Mutating a nanobody against a Vulgatibacter DUF2203 protein

The target was a DUF2203 domain-containing protein from Vulgatibacter.

Target sequence: MRYFSIEEANRMVPFLQQTFERIRFRSMELARAGMLLSQQGDRSLPGTPIPEDLADGHRRLRLRRDHLLSKIQEAIDNLTEVGVVVKRGDGLVDFPSRRGDRQVMLCWSFGEPAVDHWHELDDDFEGRQAILRPASFQRAYVN

Starting nanobody, numbered sequentially along the chain: DVQLQASGGGSVQAGGSLRLSCVASQNITNFYMMGWYRQVPGSQRERVALIYGGRTDYAGSVEGRFTISRDNAKNSIYLQMNNLKPEDSAVYYCRASSDSSYWGQGTQVTVSS

Structure prediction before any mutation:
Amino acid sequence: MRYFSIEEANRMVPFLQQTFERIRFRSMELARAGMLLSQQGDRSLPGTPIPEDLADGHRRLRLRRDHLLSKIQEAIDNLTEVGVVVKRGDGLVDFPSRRGDRQVMLCWSFGEPAVDHWHELDDDFEGRQAILRPASFQRAYVN
Amino acid sequence: DVQLQASGGGSVQAGGSLRLSCVASQNITNFYMMGWYRQVPGSQRERVALIYGGRTDYAGSVEGRFTISRDNAKNSIYLQMNNLKPEDSAVYYCRASSDSSYWGQGTQVTVSS
Repeated sequence: MRYFSIEEANRMVPFLQQTFERIRFRSMELARAGMLLSQQGDRSLPGTPIPEDLADGHRRLRLRRDHLLSKIQEAIDNLTEVGVVVKRGDGLVDFPSRRGDRQVMLCWSFGEPAVDHWHELDDDFEGRQAILRPASFQRAYVN
Repeated sequence: DVQLQASGGGSVQAGGSLRLSCVASQNITNFYMMGWYRQVPGSQRERVALIYGGRTDYAGSVEGRFTISRDNAKNSIYLQMNNLKPEDSAVYYCRASSDSSYWGQGTQVTVSS
């Protein structure tokens, strides 16, 4: 498991902000595409193979829905690749960290200007605490 | 719209060295992560090395032998591969990520016994 320092987590905040802004817009577009598919009587799940005989307009709605979901998932997967834990699609993330010898989570929510909270592994957002002693957390390695 | 060009692959005897390069068509500070992956036919693509936020991360099989580096002025990342082994033979792909991922075309590395 990769551990973040507070400094390393805070370097991610501008990218997290942009990522979740884009996820928010794509989620709104996805909801609209889903509504239009429902009007066509289409209750398929995303990723369901698209019949070859579907009318062009209906096929484009399926492709758009699948594309939007794929882009949202790609954004989340890219964060996971670098060790960020996405707890909620609206922008609740954890960064694995250490406080002394114990594993903890640094916590950030969409809209917060910095990573300034943490919680135990078994806690959630409601149980998070302010960072009062930054020096007790995992330090960034230089070089 | 982002183009990544990987180069530097080739054939080398075991114990040799190669240096891979990947040049991006954009300023690489636009990405929070870049890295190298490799794939042998019939296998899943595996992560080799990542560079992000001043950190590097390596697959265990290459740690101590491979070094990823970044040059923002040249819009490039590199993979210095030392003490190469036959099991390092693969197509190596570079990757750059923000909310989307972009992949290079790959460069073949072949290590002979």

All structures and binding outcomes described here were predicted by computation rather than measured.

The first mutant combined M33L+G53Q+S101Y, one mutation in each of the binder's CDR loops, and it ranked worse than the starting design. Originally, Met33 rested against the target's Val82, the Gly53 backbone hydrogen-bonded to its Arg11, and Ser101 hydrogen-bonded to its Glu74 and Asn78. The mutant could not be placed reliably, so its contacts and the mutation responsible were unknown. The starting design remained the template, the best design so far and the base for further mutations.

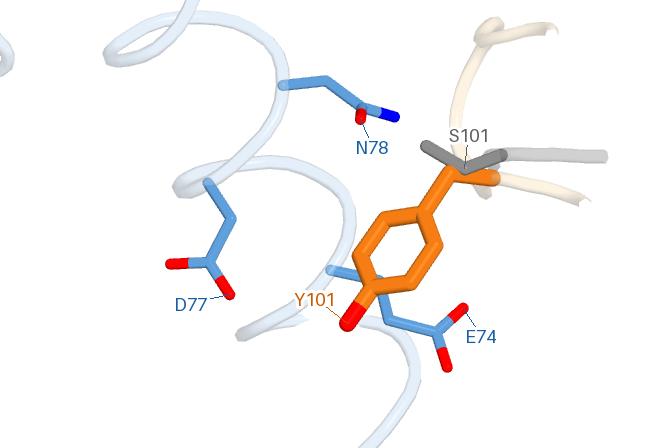
S101Y is shown near target Glu74, Asp77 and Asn78, with the old side chain gray, the new one orange and target residues blue. Here and below, any dashes link polar atoms that lie close in one sampled model; the text follows the consensus of the predictions, so the two can differ.

D57E, in CDR2, left predicted binding essentially unchanged. Asp57 lay against the target's Arg2 and formed a salt bridge with it, and Glu57 did the same. The charge pair apparently tolerated an extra methylene group without profiting from it, and the template kept aspartate.

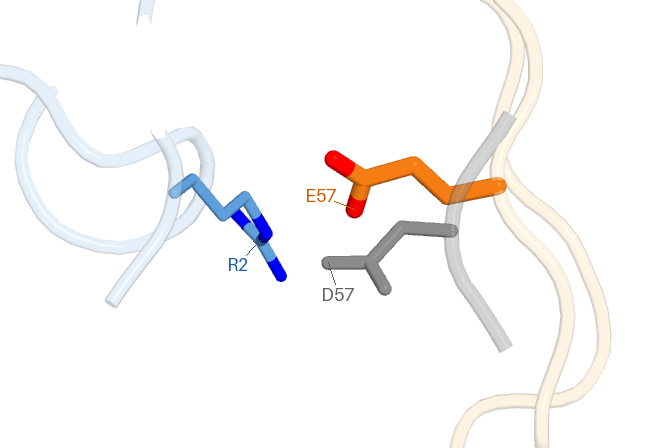
D57E is shown beside target Arg2.

With S97P in CDR3, predicted affinity fell. Ser97 had sat against the target's Asn78, but the mutant gave no dependable binding arrangement. Proline restricts the backbone and lacks an amide hydrogen, so it may have disturbed the shape of the loop.

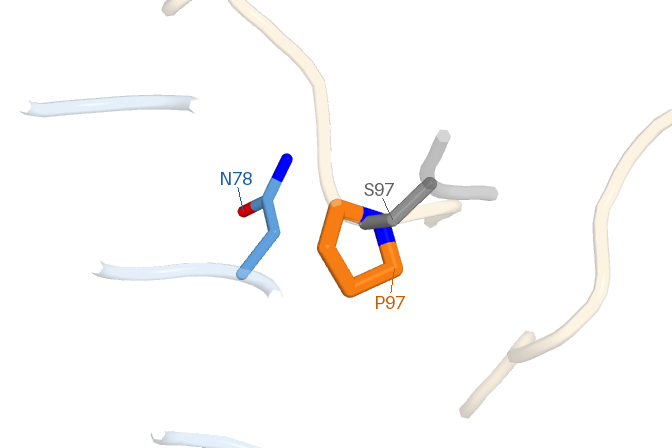
S97P is overlaid on the earlier design's pose, near target Asn78.

Y32L, in CDR1, was expected to make a much stronger binder. Tyr32 had contacted the target's Met12, Phe15, Asn78, Leu79 and Val82, and hydrogen-bonded to the backbone of Asn78 and Leu79. Leu32 gave up those bonds and touched only Phe15, Leu79 and Val82. A smaller aliphatic side chain probably fitted this largely hydrophobic patch between helices well enough to outweigh the lost bonds. This mutant became the template.

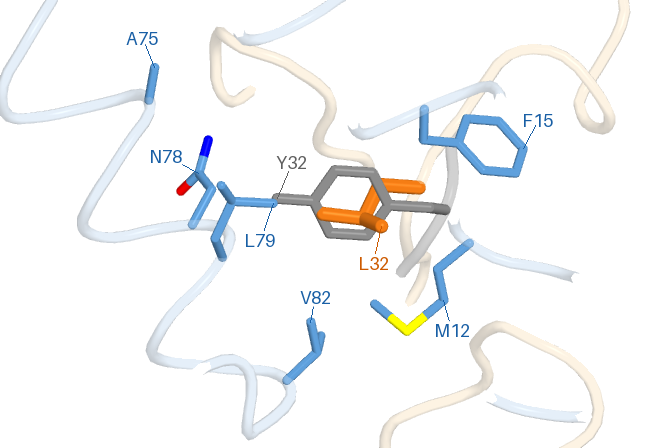
Y32L is shown among target Met12, Phe15, Ala75, Asn78, Leu79 and Val82.

At the same position, L32F sent computed binding sharply down. Phe32 kept leucine's partners and reached the target's Met12 and Asn78 again, while other binder residues gained contacts with its Glu81 and Val82. More contact was therefore no guarantee of a better prediction. Since phenylalanine lacks tyrosine's hydroxyl, the bulk or shape of the ring was the likelier drawback of both. Leu32 stayed.

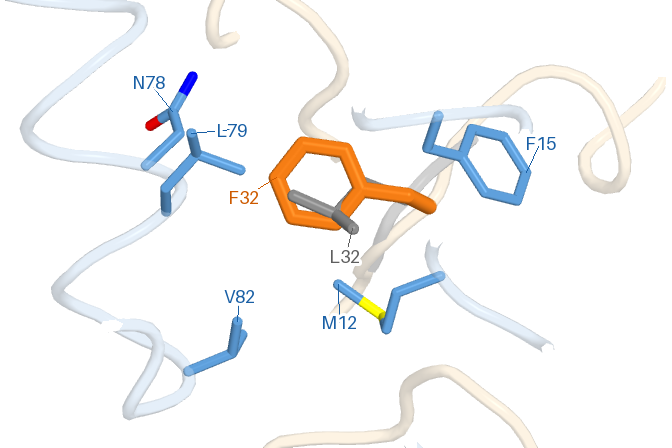
L32F is shown with target Met12, Phe15, Asn78, Leu79 and Val82.

The CDR3 pair S97L+S100G ranked far worse than the template. Ser97 had touched the target's Asn78, and Ser100 had hydrogen-bonded to its Lys71. No trustworthy complex emerged for the mutant. Leucine may have crowded the loop, or glycine may have loosened it while removing a hydroxyl, but the effects could not be separated.

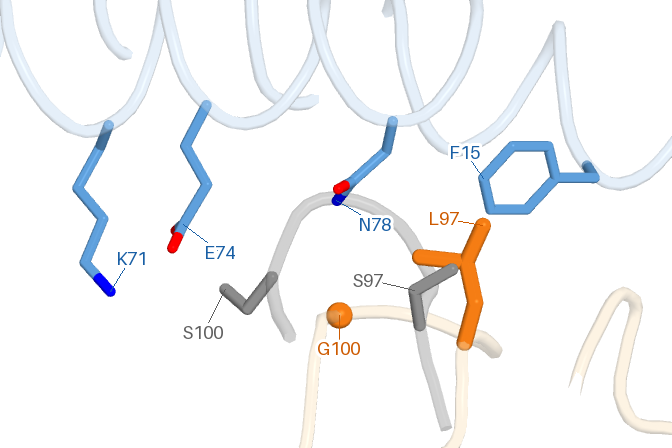
S97L+S100G is shown with target Phe15, Lys71, Glu74 and Asn78.

Predicted binding was greatly reduced by R95G+D99K, also in CDR3. Arg95 had formed a salt bridge with the target's Glu81 and a hydrogen bond with its Asn78, while Asp99 had paired with its Arg22 and Arg26. The mutant's position on the target was uncertain. Removing one charged side chain and reversing the other, beside target arginines, plausibly spoiled the match of charges.

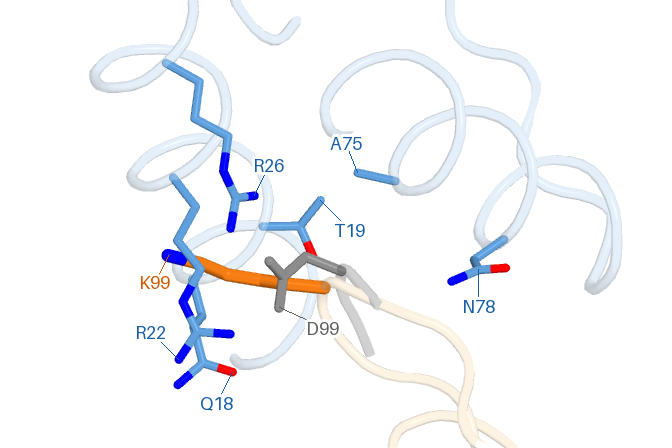
D99K is overlaid on the earlier design's pose, with target Gln18, Thr19, Arg22, Arg26, Ala75 and Asn78.

T29W, in CDR1, was expected to give a much weaker binder. Thr29 only grazed the target's Phe15, and the far larger Trp29 did no more. Elsewhere, binder Asp57 gained contact with target Arg2. These contacts did not explain the loss.

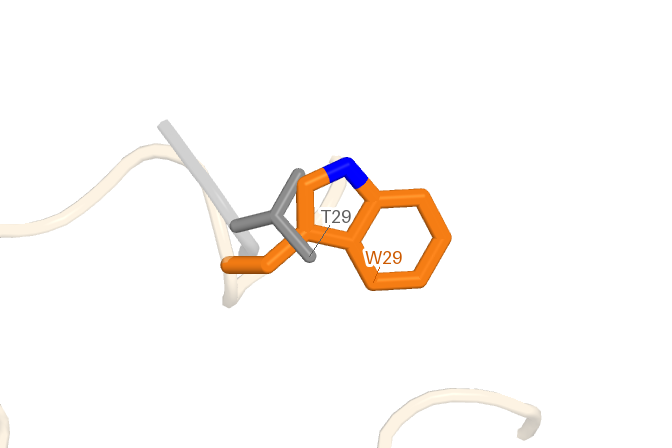
T29W is shown with no target residue close enough to draw.

Computed binding went down with T56I+S100R+S101T, spanning CDR2 and CDR3. Thr56 had hydrogen-bonded to the target's Arg2 and Asn143, whereas Ile56 merely brushed Asn143. Arg100 replaced serine's hydrogen bond to target Lys71 with a positive charge close to that lysine. Thr101 preserved serine's bonds to target Glu74 and Asn78. The lost bonds and charge repulsion were the likelier causes, though neither was tested alone.

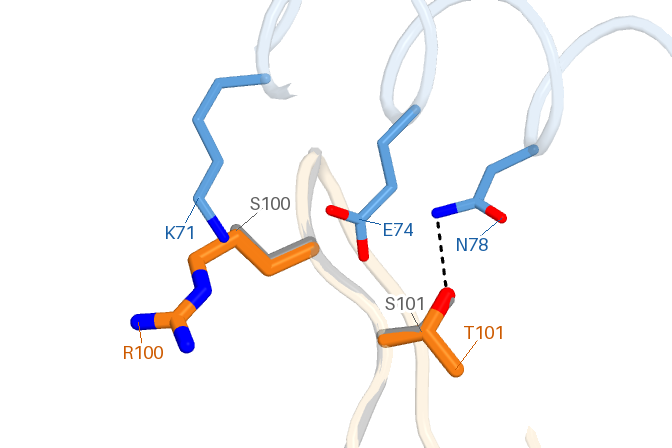
S100R+S101T is shown near target Lys71, Glu74 and Asn78.

Predicted affinity rose with Y52Q+S97A+S98T, in the same two loops. Gln52 lay against the target's Val82 as tyrosine had, Ala97 touched its Asn78 more lightly than serine had, and Thr98 retained the backbone hydrogen bond to that asparagine. Nearby, binder Leu32 gained contact with target Asn78, and binder Met33 and Leu50 with target Glu81. The interface may have settled more snugly against this helix, although no single mutation could be credited. All three entered the template.

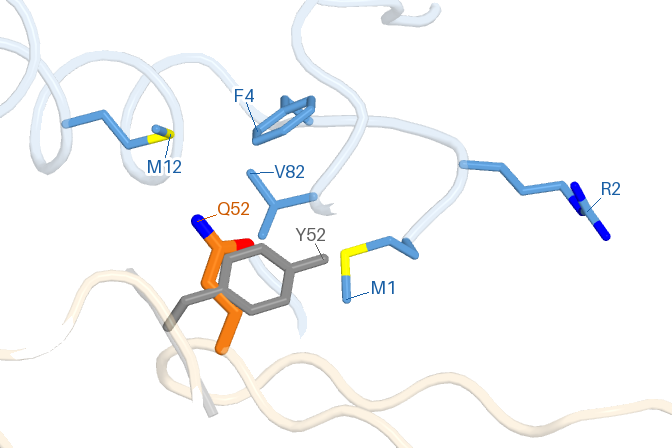
Y52Q is shown with target Met1, Arg2, Phe4, Met12 and Val82.

M33F+S101T, in CDR1 and CDR3, improved predicted binding. Phe33 kept methionine's contacts with the target's Glu81 and Val82 and extended to its Asn78. Thr101 still hydrogen-bonded to Asn78, but now leaned against target Glu74 in place of a backbone hydrogen bond. Elsewhere, binder Gln52 gained a hydrogen bond to target Arg2, while binder Leu32 and Arg55 lost some contacts. The ring and the added methyl may have covered the helix more fully, but their separate contributions were unknown. Both were carried forward.

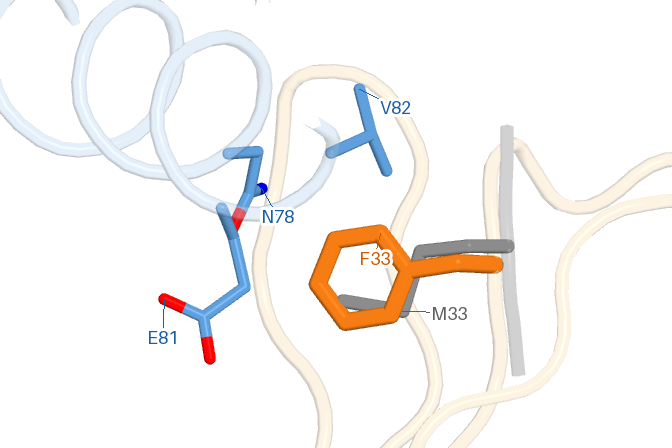
M33F is shown beside target Asn78, Glu81 and Val82.

L50R+Q52L+D99E, in CDR2 and CDR3, ranked far worse than this new template. Arg50 turned leucine's contact with the target's Glu81 into a salt bridge, but the binder's framework residue Arg47 lost its own salt bridge and hydrogen bond there. Leu52 still touched target Val82 but lost the bond to Arg2. Glu99 kept the salt bridge to target Arg22 and lost that to Arg26. The new arginine seemed to displace an existing partner, though any of these losses could have mattered.

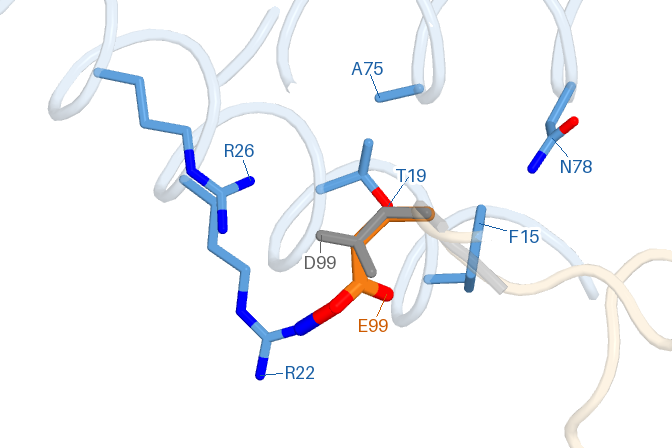
D99E is shown with target Phe15, Thr19, Arg22, Arg26, Ala75 and Asn78.

Computed binding held about steady with Q52N+G54D+S100T, again in CDR2 and CDR3. The shorter Asn52 stayed against the target's Val82 but lost the hydrogen bond to its Arg2. Asp54 formed a salt bridge with target Arg11, where glycine had had no lasting contact. Thr100 kept the bond to target Lys71 but lost a backbone bond to Asn78. Gains and losses may have cancelled, and the template was left as it was.

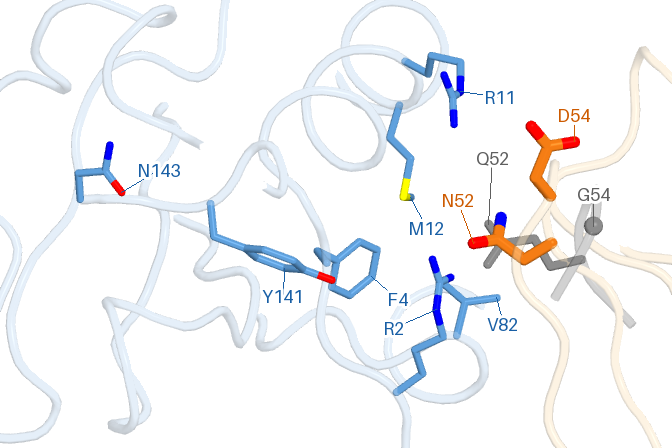
Q52N+G54D is shown with target Arg2, Phe4, Arg11, Met12, Val82, Tyr141 and Asn143.

The mutant L50Y+G54L+T101I was expected to be a weaker binder. In CDR2, Tyr50 touched the target's Val82 where leucine had touched Glu81, and Leu54 only skimmed its Tyr141 and Asn143. In CDR3, Ile101 stayed against target Glu74 and made a backbone hydrogen bond to it, but had no hydroxyl for Asn78. Binder Leu32 also lost contact with target Val82. The added hydrophobic bulk apparently offered too little in return.

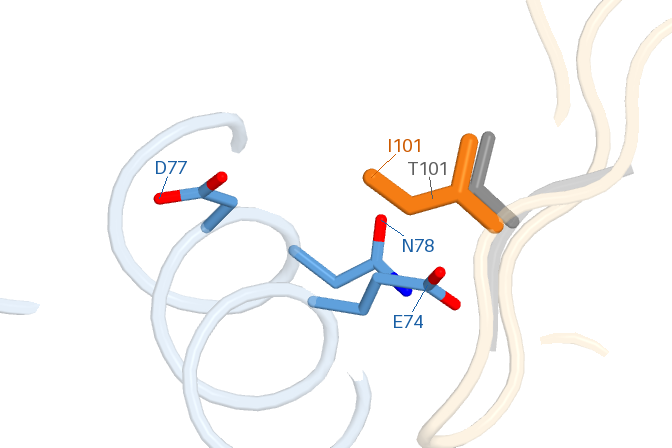
T101I is shown near target Glu74, Asp77 and Asn78.

Predicted affinity fell steeply with L32Y+L50T+T98N, one mutation in each CDR. Tyr32 reached the target's Met12 and Leu79 and hydrogen-bonded to its Thr19, but left Val82. Thr50 lost leucine's contact with target Glu81, while Asn98 kept the backbone bond to target Asn78. Binder Arg47 also lost its bonds to Glu81, and binder Phe33 its contact with Asn78. The result agreed with the earlier cost of a ring at position 32, though the other mutations may have contributed.

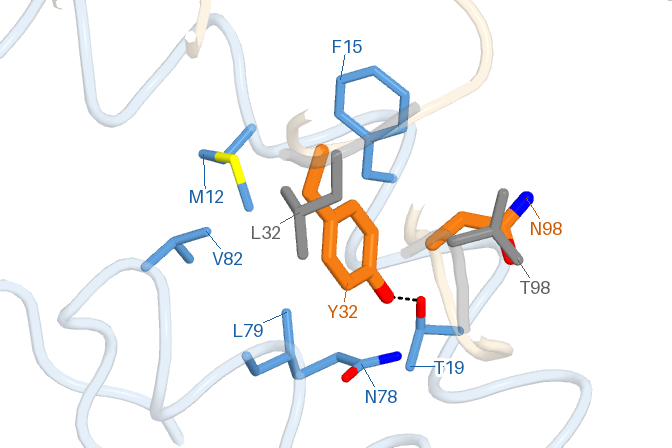
L32Y+T98N is shown with target Met12, Phe15, Thr19, Asn78, Leu79 and Val82.

R55K+D99N ranked about level with the template. In CDR2, Lys55 preserved arginine's salt bridge to the target's Glu8 and added a hydrogen bond to the backbone of its Tyr3. In CDR3, Asn99 lost the salt bridges to target Arg22 and Arg26, but hydrogen-bonded to Thr19, Arg22 and Asn78 and kept the backbone bond to Ala75. A negative charge at position 99 thus appeared replaceable by neutral hydrogen bonds, at least alongside Lys55. Neither mutation was kept.

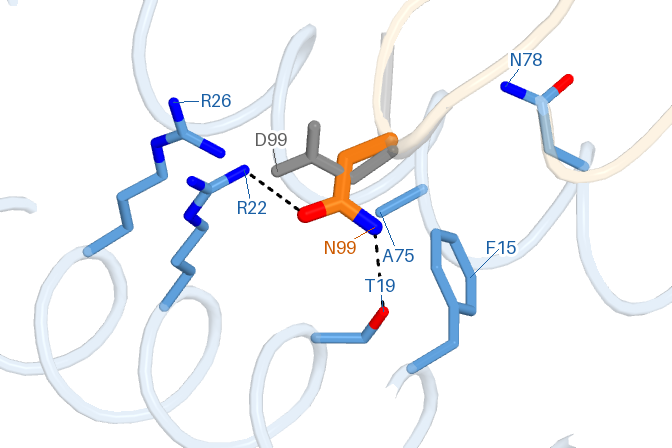
D99N is shown with target Phe15, Thr19, Arg22, Arg26, Ala75 and Asn78.

R95K+T98Y+S100H, all in CDR3, reduced predicted binding. Lys95 kept the salt bridge to the target's Glu81 but lost arginine's hydrogen bond to its Asn78. Tyr98 added contact with target Phe15 and a bond to Gln18, while His100 bonded to target Glu74 as well as Lys71 but lost the backbone bond to Asn78. Binder Gln52 and Asp99 also lost hydrogen bonds, to target Arg2 and Ala75 respectively. The larger side chains may have made their new contacts at the expense of more useful ones.

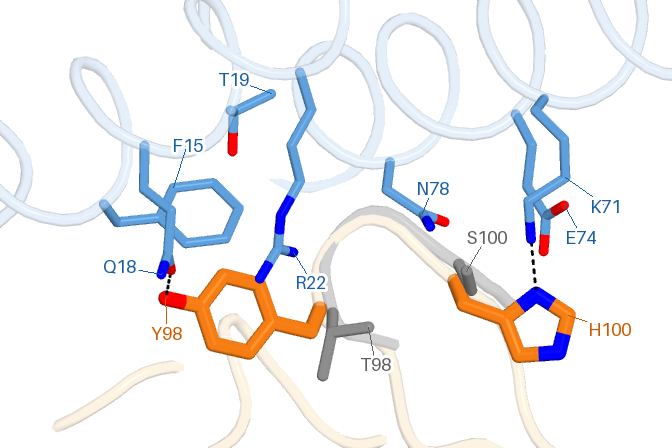
T98Y+S100H is shown with target Phe15, Gln18, Thr19, Arg22, Lys71, Glu74 and Asn78.

The best design overall was the template carrying Y32L+M33F+Y52Q+S97A+S98T+S101T. It was expected to be a much stronger binder than the starting nanobody, and its interface was predicted with confidence.

Final sequence: DVQLQASGGGSVQAGGSLRLSCVASQNITNFLFMGWYRQVPGSQRERVALIQGGRTDYAGSVEGRFTISRDNAKNSIYLQMNNLKPEDSAVYYCRAATDSTYWGQGTQVTVSS

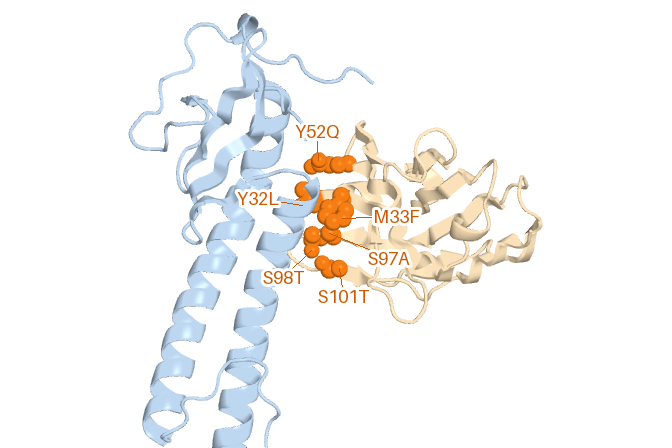
The whole final complex is shown with the target pale blue, the binder pale orange and side chains that differ from the start as orange spheres.

Taken together, the predictions favored a binder with a well-fitted hydrophobic center surrounded by polar contacts. The clearest preference was for leucine at binder position 32, facing the target's Phe15 and Val82, where both tyrosine and phenylalanine ranked far worse. A ring was accommodated next door, with binder Phe33 lying over target Asn78, Glu81 and Val82, although it improved the prediction only as part of a pair.

Around that center, the favored design engaged target Glu81 through binder Tyr37, Arg47, Leu50 and Arg95. It met target Asn78 with Arg95, a small residue at 97, the backbone at 98 and 100, and a hydroxyl at 101. At the edges, it placed Gln52 by target Arg2, a positive residue at 55 by target Glu8, and a small hydroxyl side chain at 100 by target Lys71. Binder position 99, facing target Arg22 and Arg26, suited aspartate or, alongside Lys55, asparagine.

Single mutations argued against aromatic rings at binder position 32, tryptophan at 29 and proline at 97. With less certainty, combined mutations argued against positive charges at 99 or 100, bulk at 97, and replacing Leu50 or Arg95. The predictions generally favored preserving the network around the target's Asn78 and Glu81 over adding contacts that disturbed it.